The target is a carboxypeptidase regulatory-like domain-containing protein from a Gemmatimonadota bacterium, and the sequence used here may be a single domain of it. The binding site spans strands and loops that mix hydrophobic, polar and charged residues.

Target sequence: MMRRFPLITLLISVGCSSSSSTEPAACTKEYVYGLHAQITDARNDSAIAQGTILTLQEGSYQEVVTESWDGLMMLGAGERPGEYSVTAERLGYDRWTMSGVEILSDGCHVIPVSLRVQMAPAS

Starting binder, a 126-residue nanobody (VHH): DVQLVESGGGLVQAGGSLRVSCAASGRNFSPVLMGWFRQAPGKEREFVAAIFWGNGNTYYADSVKGRFTISRDSAKNTVYLQMNSLKPEDTAVYYCAAFALEYDPETGTTTLNLYWGQGTQVTVSS

Modelled complex:
Amino acid sequence: MMRRFPLITLLISVGCSSSSSTEPAACTKEYVYGLHAQITDARNDSAIAQGTILTLQEGSYQEVVTESWDGLMMLGAGERPGEYSVTAERLGYDRWTMSGVEILSDGCHVIPVSLRVQMAPAS
Amino acid sequence: DVQLVESGGGLVQAGGSLRVSCAASGRNFSPVLMGWFRQAPGKEREFVAAIFWGNGNTYYADSVKGRFTISRDSAKNTVYLQMNSLKPEDTAVYYCAAFALEYDPETGTTTLNLYWGQGTQVTVSS
């Protein structure tokens, strides 16, 4: 088992069948993240995404996210639909987890899900 | 089984500087985040600073910004905290902490685990 999070950029031209009556209405070329997690301190709502480790798990798939945006947002499940367990961990905070996070696709892109992650300081 | 060992604590005059180190050792692990907490007598343990192992991004508690600098030596699995302009209120036991990914070859699973060091005393006299 690999401990790395293999972002195997195996770009498989998966099912690029141009079925005639279902010609895609030209999917945009954007790269869409399925999970948009807002990370805040549960006591005071301060933005604490910087320094948080967000883990998405679906079966054997594991994605570890350490990048954050504006100290508030962490993004995951890029163009990957699925049903995830999501865990947030930060030094000095209780572990936060939520299972059953379902990310769907509209046939072109994942449909983003916003998740409000309110982390409690460890006692 | 990861171990964290702090060193470099001591007594220093107010306004002075001190550098503490924390070395991580063990098998089948990869650090993700390492950092420092401190605990003064009668107070709760508080976050000081942390650094991400991959990209080197750092973050600090407001009380130490501009005075403390965290850095790393990836080859030695070691994190450093340079403490400048020290004040008596910085007196505390400084604990190293780390999140690390650990691989279990028996199950093929990888888990993110939290580790703590035993602490090193920093005393800032007036």
């Amino acid at each position: 088992m690999m401990r790395r999070f293999p972002l195997i950029t195996l770009l498989i031209s998966v099912g690029c069948s141009s079925s005639s009556s279902t010609e895609p209405a030209a999917c945009t070329k954007e790269y869409v993240y399925g999970l948009h997690a807002q990370i805040t301190d549960a006591r005071n709502d301060s933005a604490i995404a910087q320094g948080t480790i967000l883990t998405l798990q679906e079966g054997s798939y594991q994605e570890v996210v350490t990048e954050s945006w504006d100290g508030l947002m962490m993004l995951g499940a890029g163009e990957r639909p699925g049903e995830y367990s999501v865990t947030a961990e930060r030094l000095g905070y209780d572990r936060w987890t939520m299972s059953g996070v379902e990310i769907l696709s509209d046939g072109c892109h994942v449909i983003p899900v916003s998740l409000r992650v309110q982390m409690a300081p460890a006692s | 089984d990861v171990q964290l060992v702090e060193s470099g604590g001591g007594l220093v005059q107010a306004g002075g500087s001190l550098r503490v180190s924390c070395a991580a050792s063990g098998r089948n692990f990869s650090p993700v985040l390492m950092g420092w907490f401190r605990q003064a007598p009668g107070k709760e343990r508080e976050f000081v600073a942390a650094i991400f192992w991959g990209n080197g991004n750092t973050y600090y508690a407001d009380s130490v910004k501009g005075r403390f600098t965290i850095s790393r030596d990836s080859a030695k699995n070691t994190v450093y905290l340079q403490m400048n302009s020290l004040k008596p209120e910085d007196t505390a036991v400084y604990y190293c902490a780390a999140f690390a990914l650990e691989y279990d070859p028996e199950t093929g699973t990888t888990t993110l685990n939290l580790y703590w060091g035993q602490g090193t005393q920093v005393t800032v006299s007036s």

Numbering runs sequentially along each chain and does not follow an antibody scheme. None of these nanobodies has been made or assayed, so all structures and binding effects are predictions.

In the starting model, binder V32, L33, F99 and L112 surround target I53, while binder L33, F37, A97 and F99 meet target L91. The CDR2 loop lies against target Q50, G51, T66 and E67, and binder T110 in CDR3 makes a backbone hydrogen bond to target Q62. Each round mutates the working design, meaning the best binder so far, and is compared with it.

## Round 1: position 54

Mutating G to K at position 54, in CDR2, is predicted to boost binding. Neither the glycine nor the lysine holds a steady contact with the target, so the contacts do not explain the gain. K54 enters the working design.

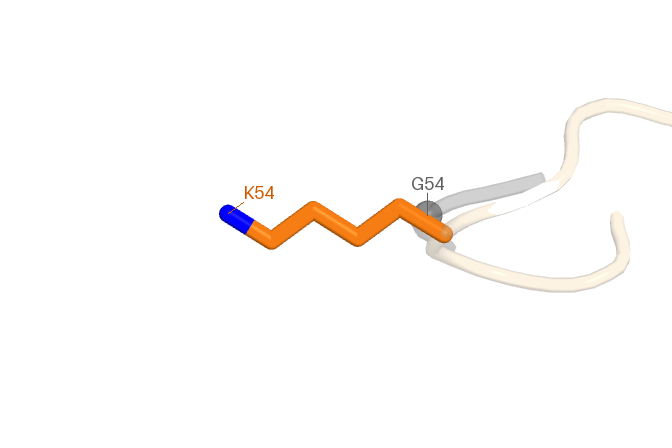
G to K at position 54, with no target residue near enough to draw; close-ups show the old side chain in gray, the new one in orange and target residues in blue. Only one of the repeated predictions is pictured each time, with dashes for its possible hydrogen bonds; the text follows the consensus of the predictions, so the two can differ.

## Round 2: position 59

Y to H at position 59, in CDR2, is predicted to diminish binding sharply. The tyrosine rests against target Q50, whereas the histidine variant cannot be placed reliably on the target. The smaller, more polar ring may be a poor substitute for tyrosine's packing surface. Y59 stays.

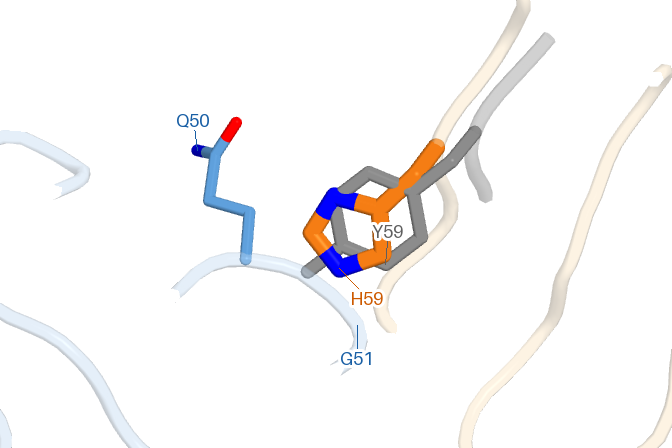
Y to H at position 59, with target Q50 and G51.

## Round 3: position 114

In CDR3, L to D at position 114 is predicted to diminish binding greatly. The leucine only grazes target L91, yet with aspartate the model finds no dependable binding arrangement. A plausible cause is the cost of bringing a charge next to a hydrophobic side chain. The working design keeps L114.

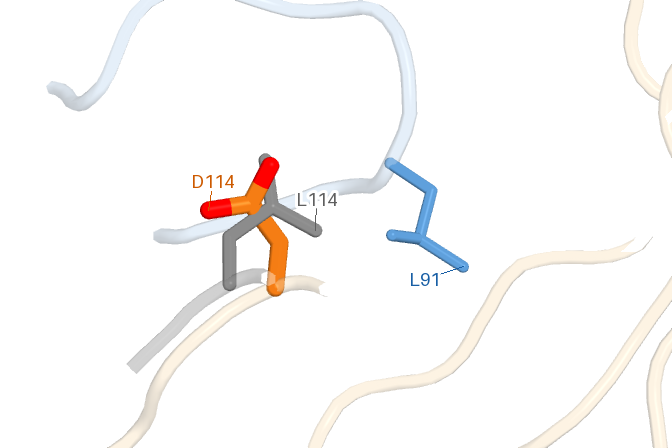
L to D at position 114, with target L91.

## Round 4: position 112

Changing L to H at position 112, in CDR3, is predicted to diminish binding by a wide margin. The leucine makes a nonpolar contact with target I53. The variant's placement is too uncertain to assign contacts, but a polar imidazole probably suits that isoleucine poorly. The mutation is dropped.

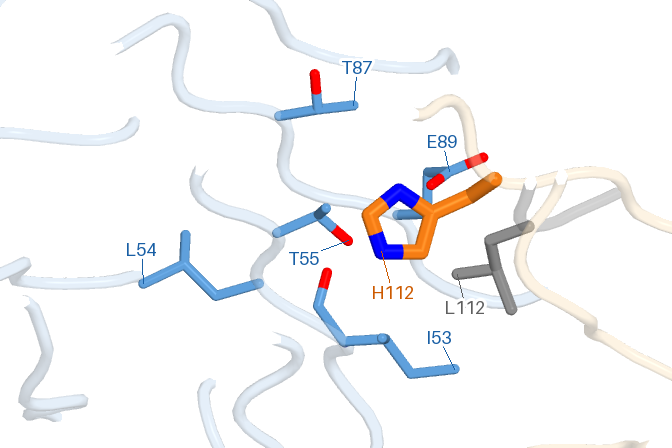
L to H at position 112, overlaid on the earlier design's pose, with target I53, L54, T55, T87 and E89.

## Round 5: position 112

L to S at position 112 is predicted to diminish binding severely. Leucine's contact with target I53 again gives way to an uncertain complex. Since both a small polar residue and a larger one fare badly, the position appears to need hydrophobic surface. L112 is retained.

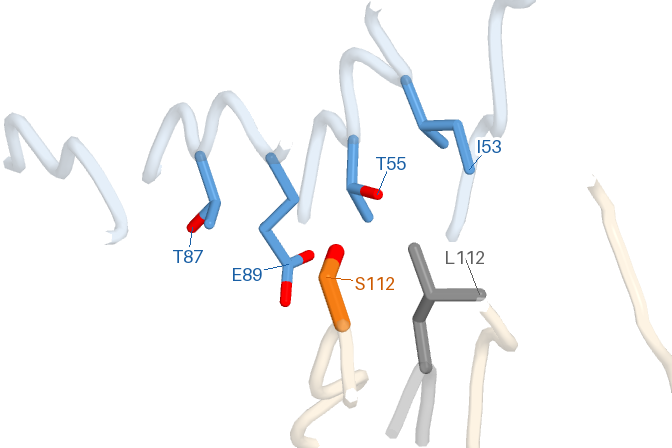
L to S at position 112, overlaid on the earlier design's pose, with target I53, T55, T87 and E89.

## Round 6: position 53

In the binder's CDR2, W to M at position 53 is predicted to boost binding. Neither side chain touches the target consistently. Elsewhere, binder L112 regains a contact with target E89 seen in the starting model, which suggests an indirect effect on how the nanobody sits. M53 is carried forward with K54.

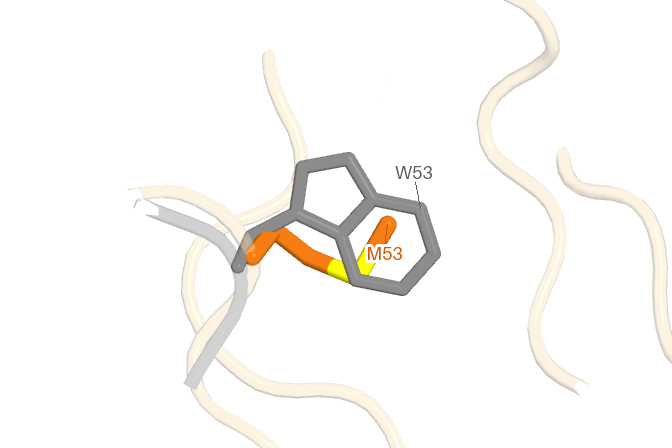
W to M at position 53, with no target residue close enough to show.

## Round 7: position 30

S to R at position 30, in CDR1, is predicted to diminish binding. The position has no stable target contact before or after, leaving the loss unexplained. The working design keeps S30.

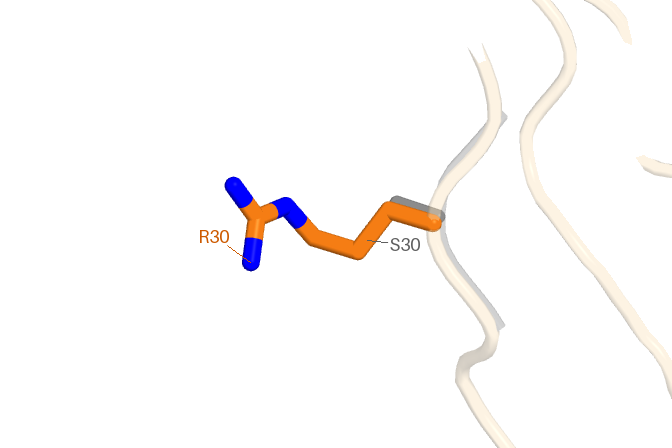
S to R at position 30, with no target residue within drawing range.

## Round 8: position 58

The mutation T to S at position 58, in CDR2, is predicted to boost binding. The threonine has no lasting target contact, while the serine brushes target Q50. Removing a methyl group while keeping the hydroxyl may let this segment settle closer to the target loop. S58 joins the working design.

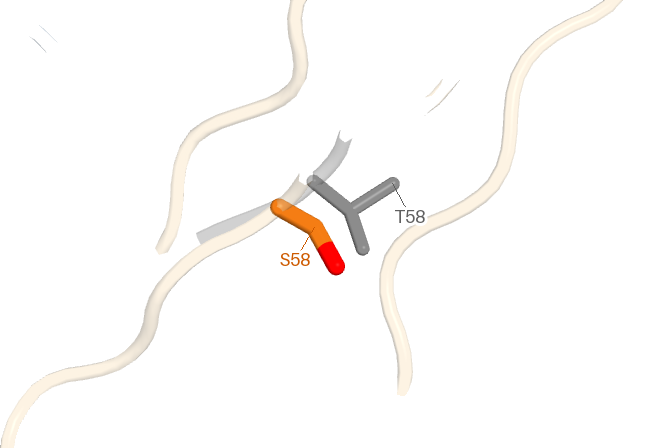
T to S at position 58, with no target residue near enough to draw.

## Round 9: position 99

F to Y at position 99, in CDR3, is predicted to diminish binding strongly. Both rings lie against target I53, E89, R90 and L91, and binder L33 even gains a contact with target I53. These contacts do not account for the loss. F99 stays.

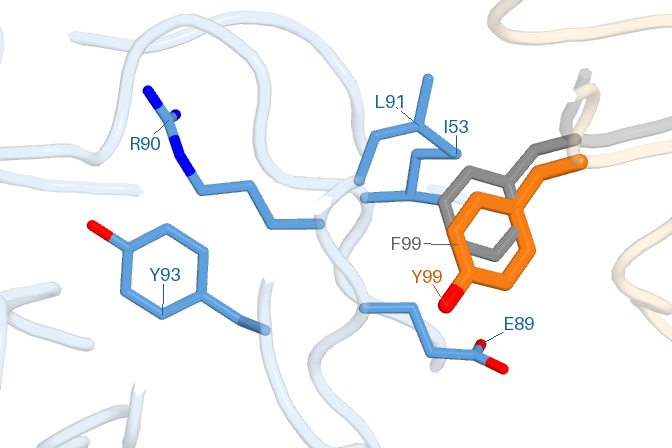
F to Y at position 99, with target I53, E89, R90, L91 and Y93.

## Round 10: position 57

Within CDR2, N to M at position 57 is predicted to diminish binding greatly. The asparagine makes no steady target contact, whereas the methionine reaches target Q50. The added contact evidently does not make up for some other cost, perhaps a change in the loop shape that asparagine supports. N57 is kept.

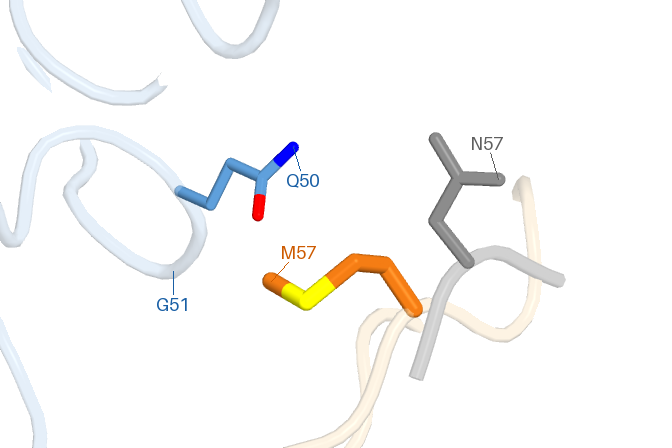
N to M at position 57, with target Q50 and G51.

## Round 11: position 31

Changing P to V at position 31, in CDR1, is predicted to boost binding. Neither residue engages the target steadily. Releasing proline's backbone constraint could help the neighboring binder V32 fit against target I53, although the contacts do not show this. V31 joins M53, K54 and S58 in the working design.

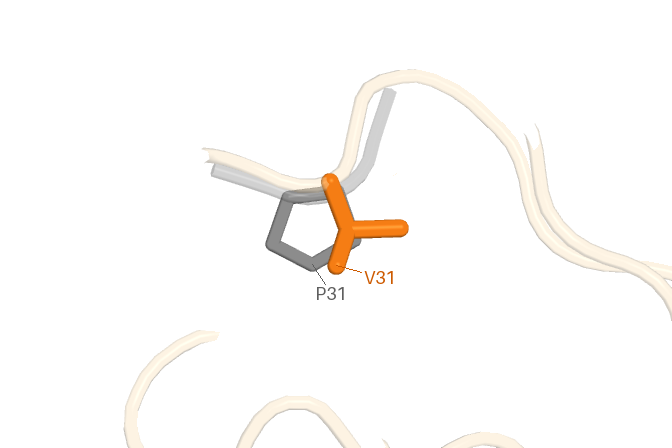
P to V at position 31, with no target residue close enough to show.

## Round 12: position 110

T to I at position 110, in CDR3, is predicted to diminish binding sharply. The backbone hydrogen bond to target Q62 survives, and the isoleucine adds packing against the same residue. A larger, nonpolar side chain may suit this polar neighbor less well than threonine does. T110 remains.

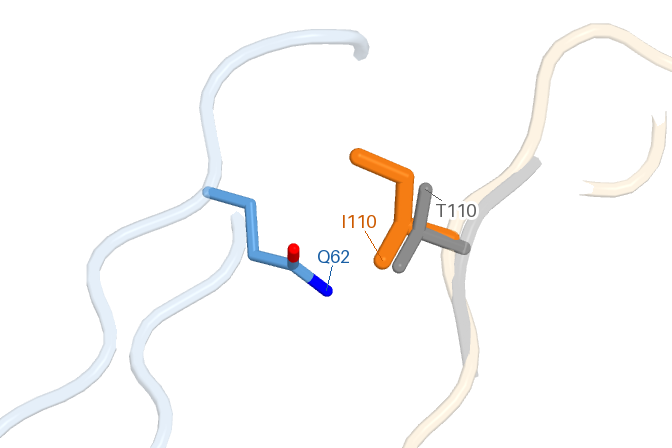
T to I at position 110, with target Q62.

## Round 13: position 99

On the current working design, F to Y at position 99 is predicted to leave binding about unchanged. Either ring again contacts target I53, E89, R90 and L91. The background differs from round 9 only by V31, so the earlier penalty may depend on context or reflect variability in the prediction. Tyrosine gives no advantage in either case, and F99 is kept.

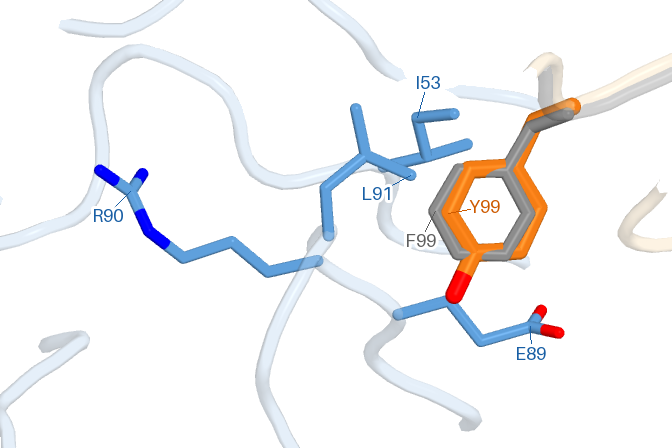
F to Y at position 99, with target I53, E89, R90 and L91.

## Round 14: position 59

Mutating Y to S at position 59 is predicted to diminish binding. The tyrosine now lies against target G51 and R90, and the much shorter serine holds neither contact. Binder L33 picks up a contact with target G51, apparently too little to replace the ring. Y59 stays.

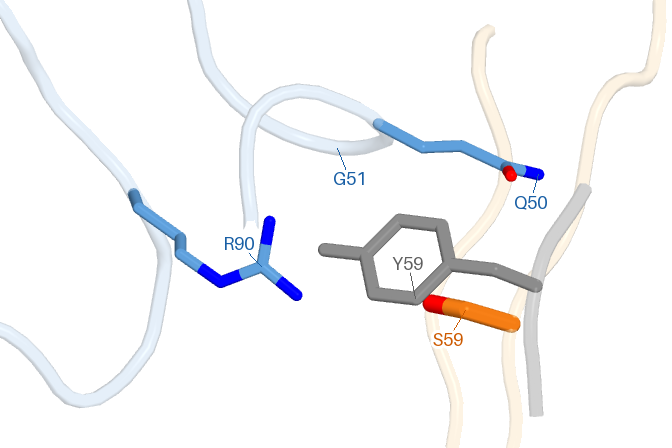
Y to S at position 59, with target Q50, G51 and R90.

## Round 15: position 101

In CDR3, L to Y at position 101 is predicted to diminish binding severely. Both side chains touch target V64, but the variant loses the backbone hydrogen bond between binder T110 and target Q62. The bulkier ring may push that part of CDR3 out of position. The working design retains L101.

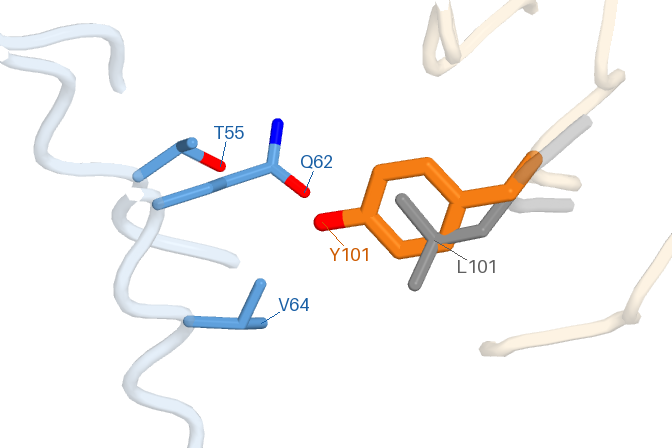
L to Y at position 101, with target T55, Q62 and V64.

## Round 16: position 114

L to V at position 114 is predicted to diminish binding. Each residue makes only glancing contact with target L91, so the contacts offer no clear cause. The loss is milder than that with aspartate in round 3, consistent with a preference for a nonpolar side chain of leucine's length and shape. L114 is kept.

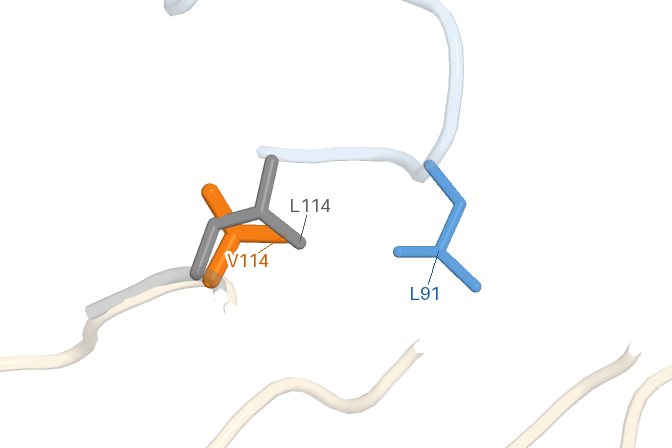
L to V at position 114, with target L91.

## Round 17: position 59

The mutation Y to D at position 59 is predicted to diminish binding greatly. Tyrosine's packing against target G51 and R90 is exchanged for a salt bridge with R90, and binder L33 gains a contact with target G51. Together with the histidine and serine results, this suggests that tyrosine's broad ring matters more here than charge pairing. Y59 remains.

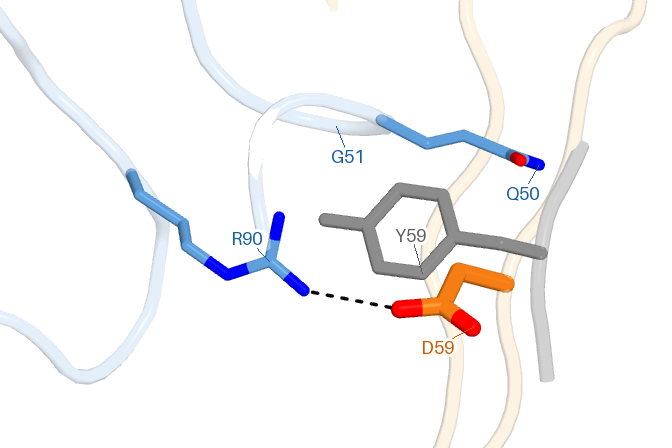
Y to D at position 59, with target Q50, G51 and R90.

## Final design

The best design overall is the working design from round 11. It carries P to V at position 31, W to M at position 53, G to K at position 54 and T to S at position 58. Together these are predicted to boost binding greatly over the start, and the interface is modelled with confidence.

Final sequence: DVQLVESGGGLVQAGGSLRVSCAASGRNFSVVLMGWFRQAPGKEREFVAAIFMKNGNSYYADSVKGRFTISRDSAKNTVYLQMNSLKPEDTAVYYCAAFALEYDPETGTTTLNLYWGQGTQVTVSS

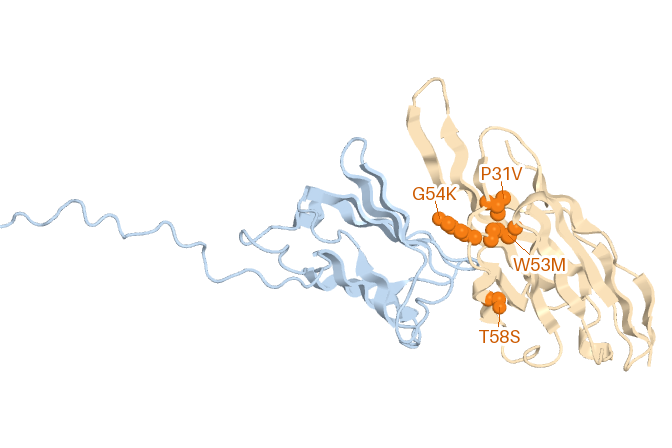
The whole final complex, with the target in pale blue, the binder in pale orange and side chains that differ from the start as orange spheres.

## What the target wants from a binder

The predictions favor hydrophobic cover over target I53 and L91. Binder F99 spans both and also meets target E89 and R90. Binder V32, F52 and L112 add to the cover of target I53, and binder L33 and F37 to that of target L91, although positions 32, 33, 37 and 52 are not varied here. Among the residues tried, leucine is preferred at binder positions 112 and 114, and at 101 beside target V64.

Around this core, the models favor tyrosine at binder position 59, against target G51 and R90. They also favor the small polar binder residues S58 and T110, which in the final complex make backbone hydrogen bonds to target Q50 and Q62, respectively. The predicted gains arise in CDR1 and CDR2 at positions with little or no direct contact, though the losses at binder positions 30 and 57 show that such sites are not freely changeable.

The predictions argue against polar or charged replacements for binder L112 and L114, smaller residues at 59 or 114, and greater bulk at 101 or 110. A new contact alone is a poor guide: M57, I110 and D59 in the binder each create an interaction, and each is predicted to diminish binding greatly.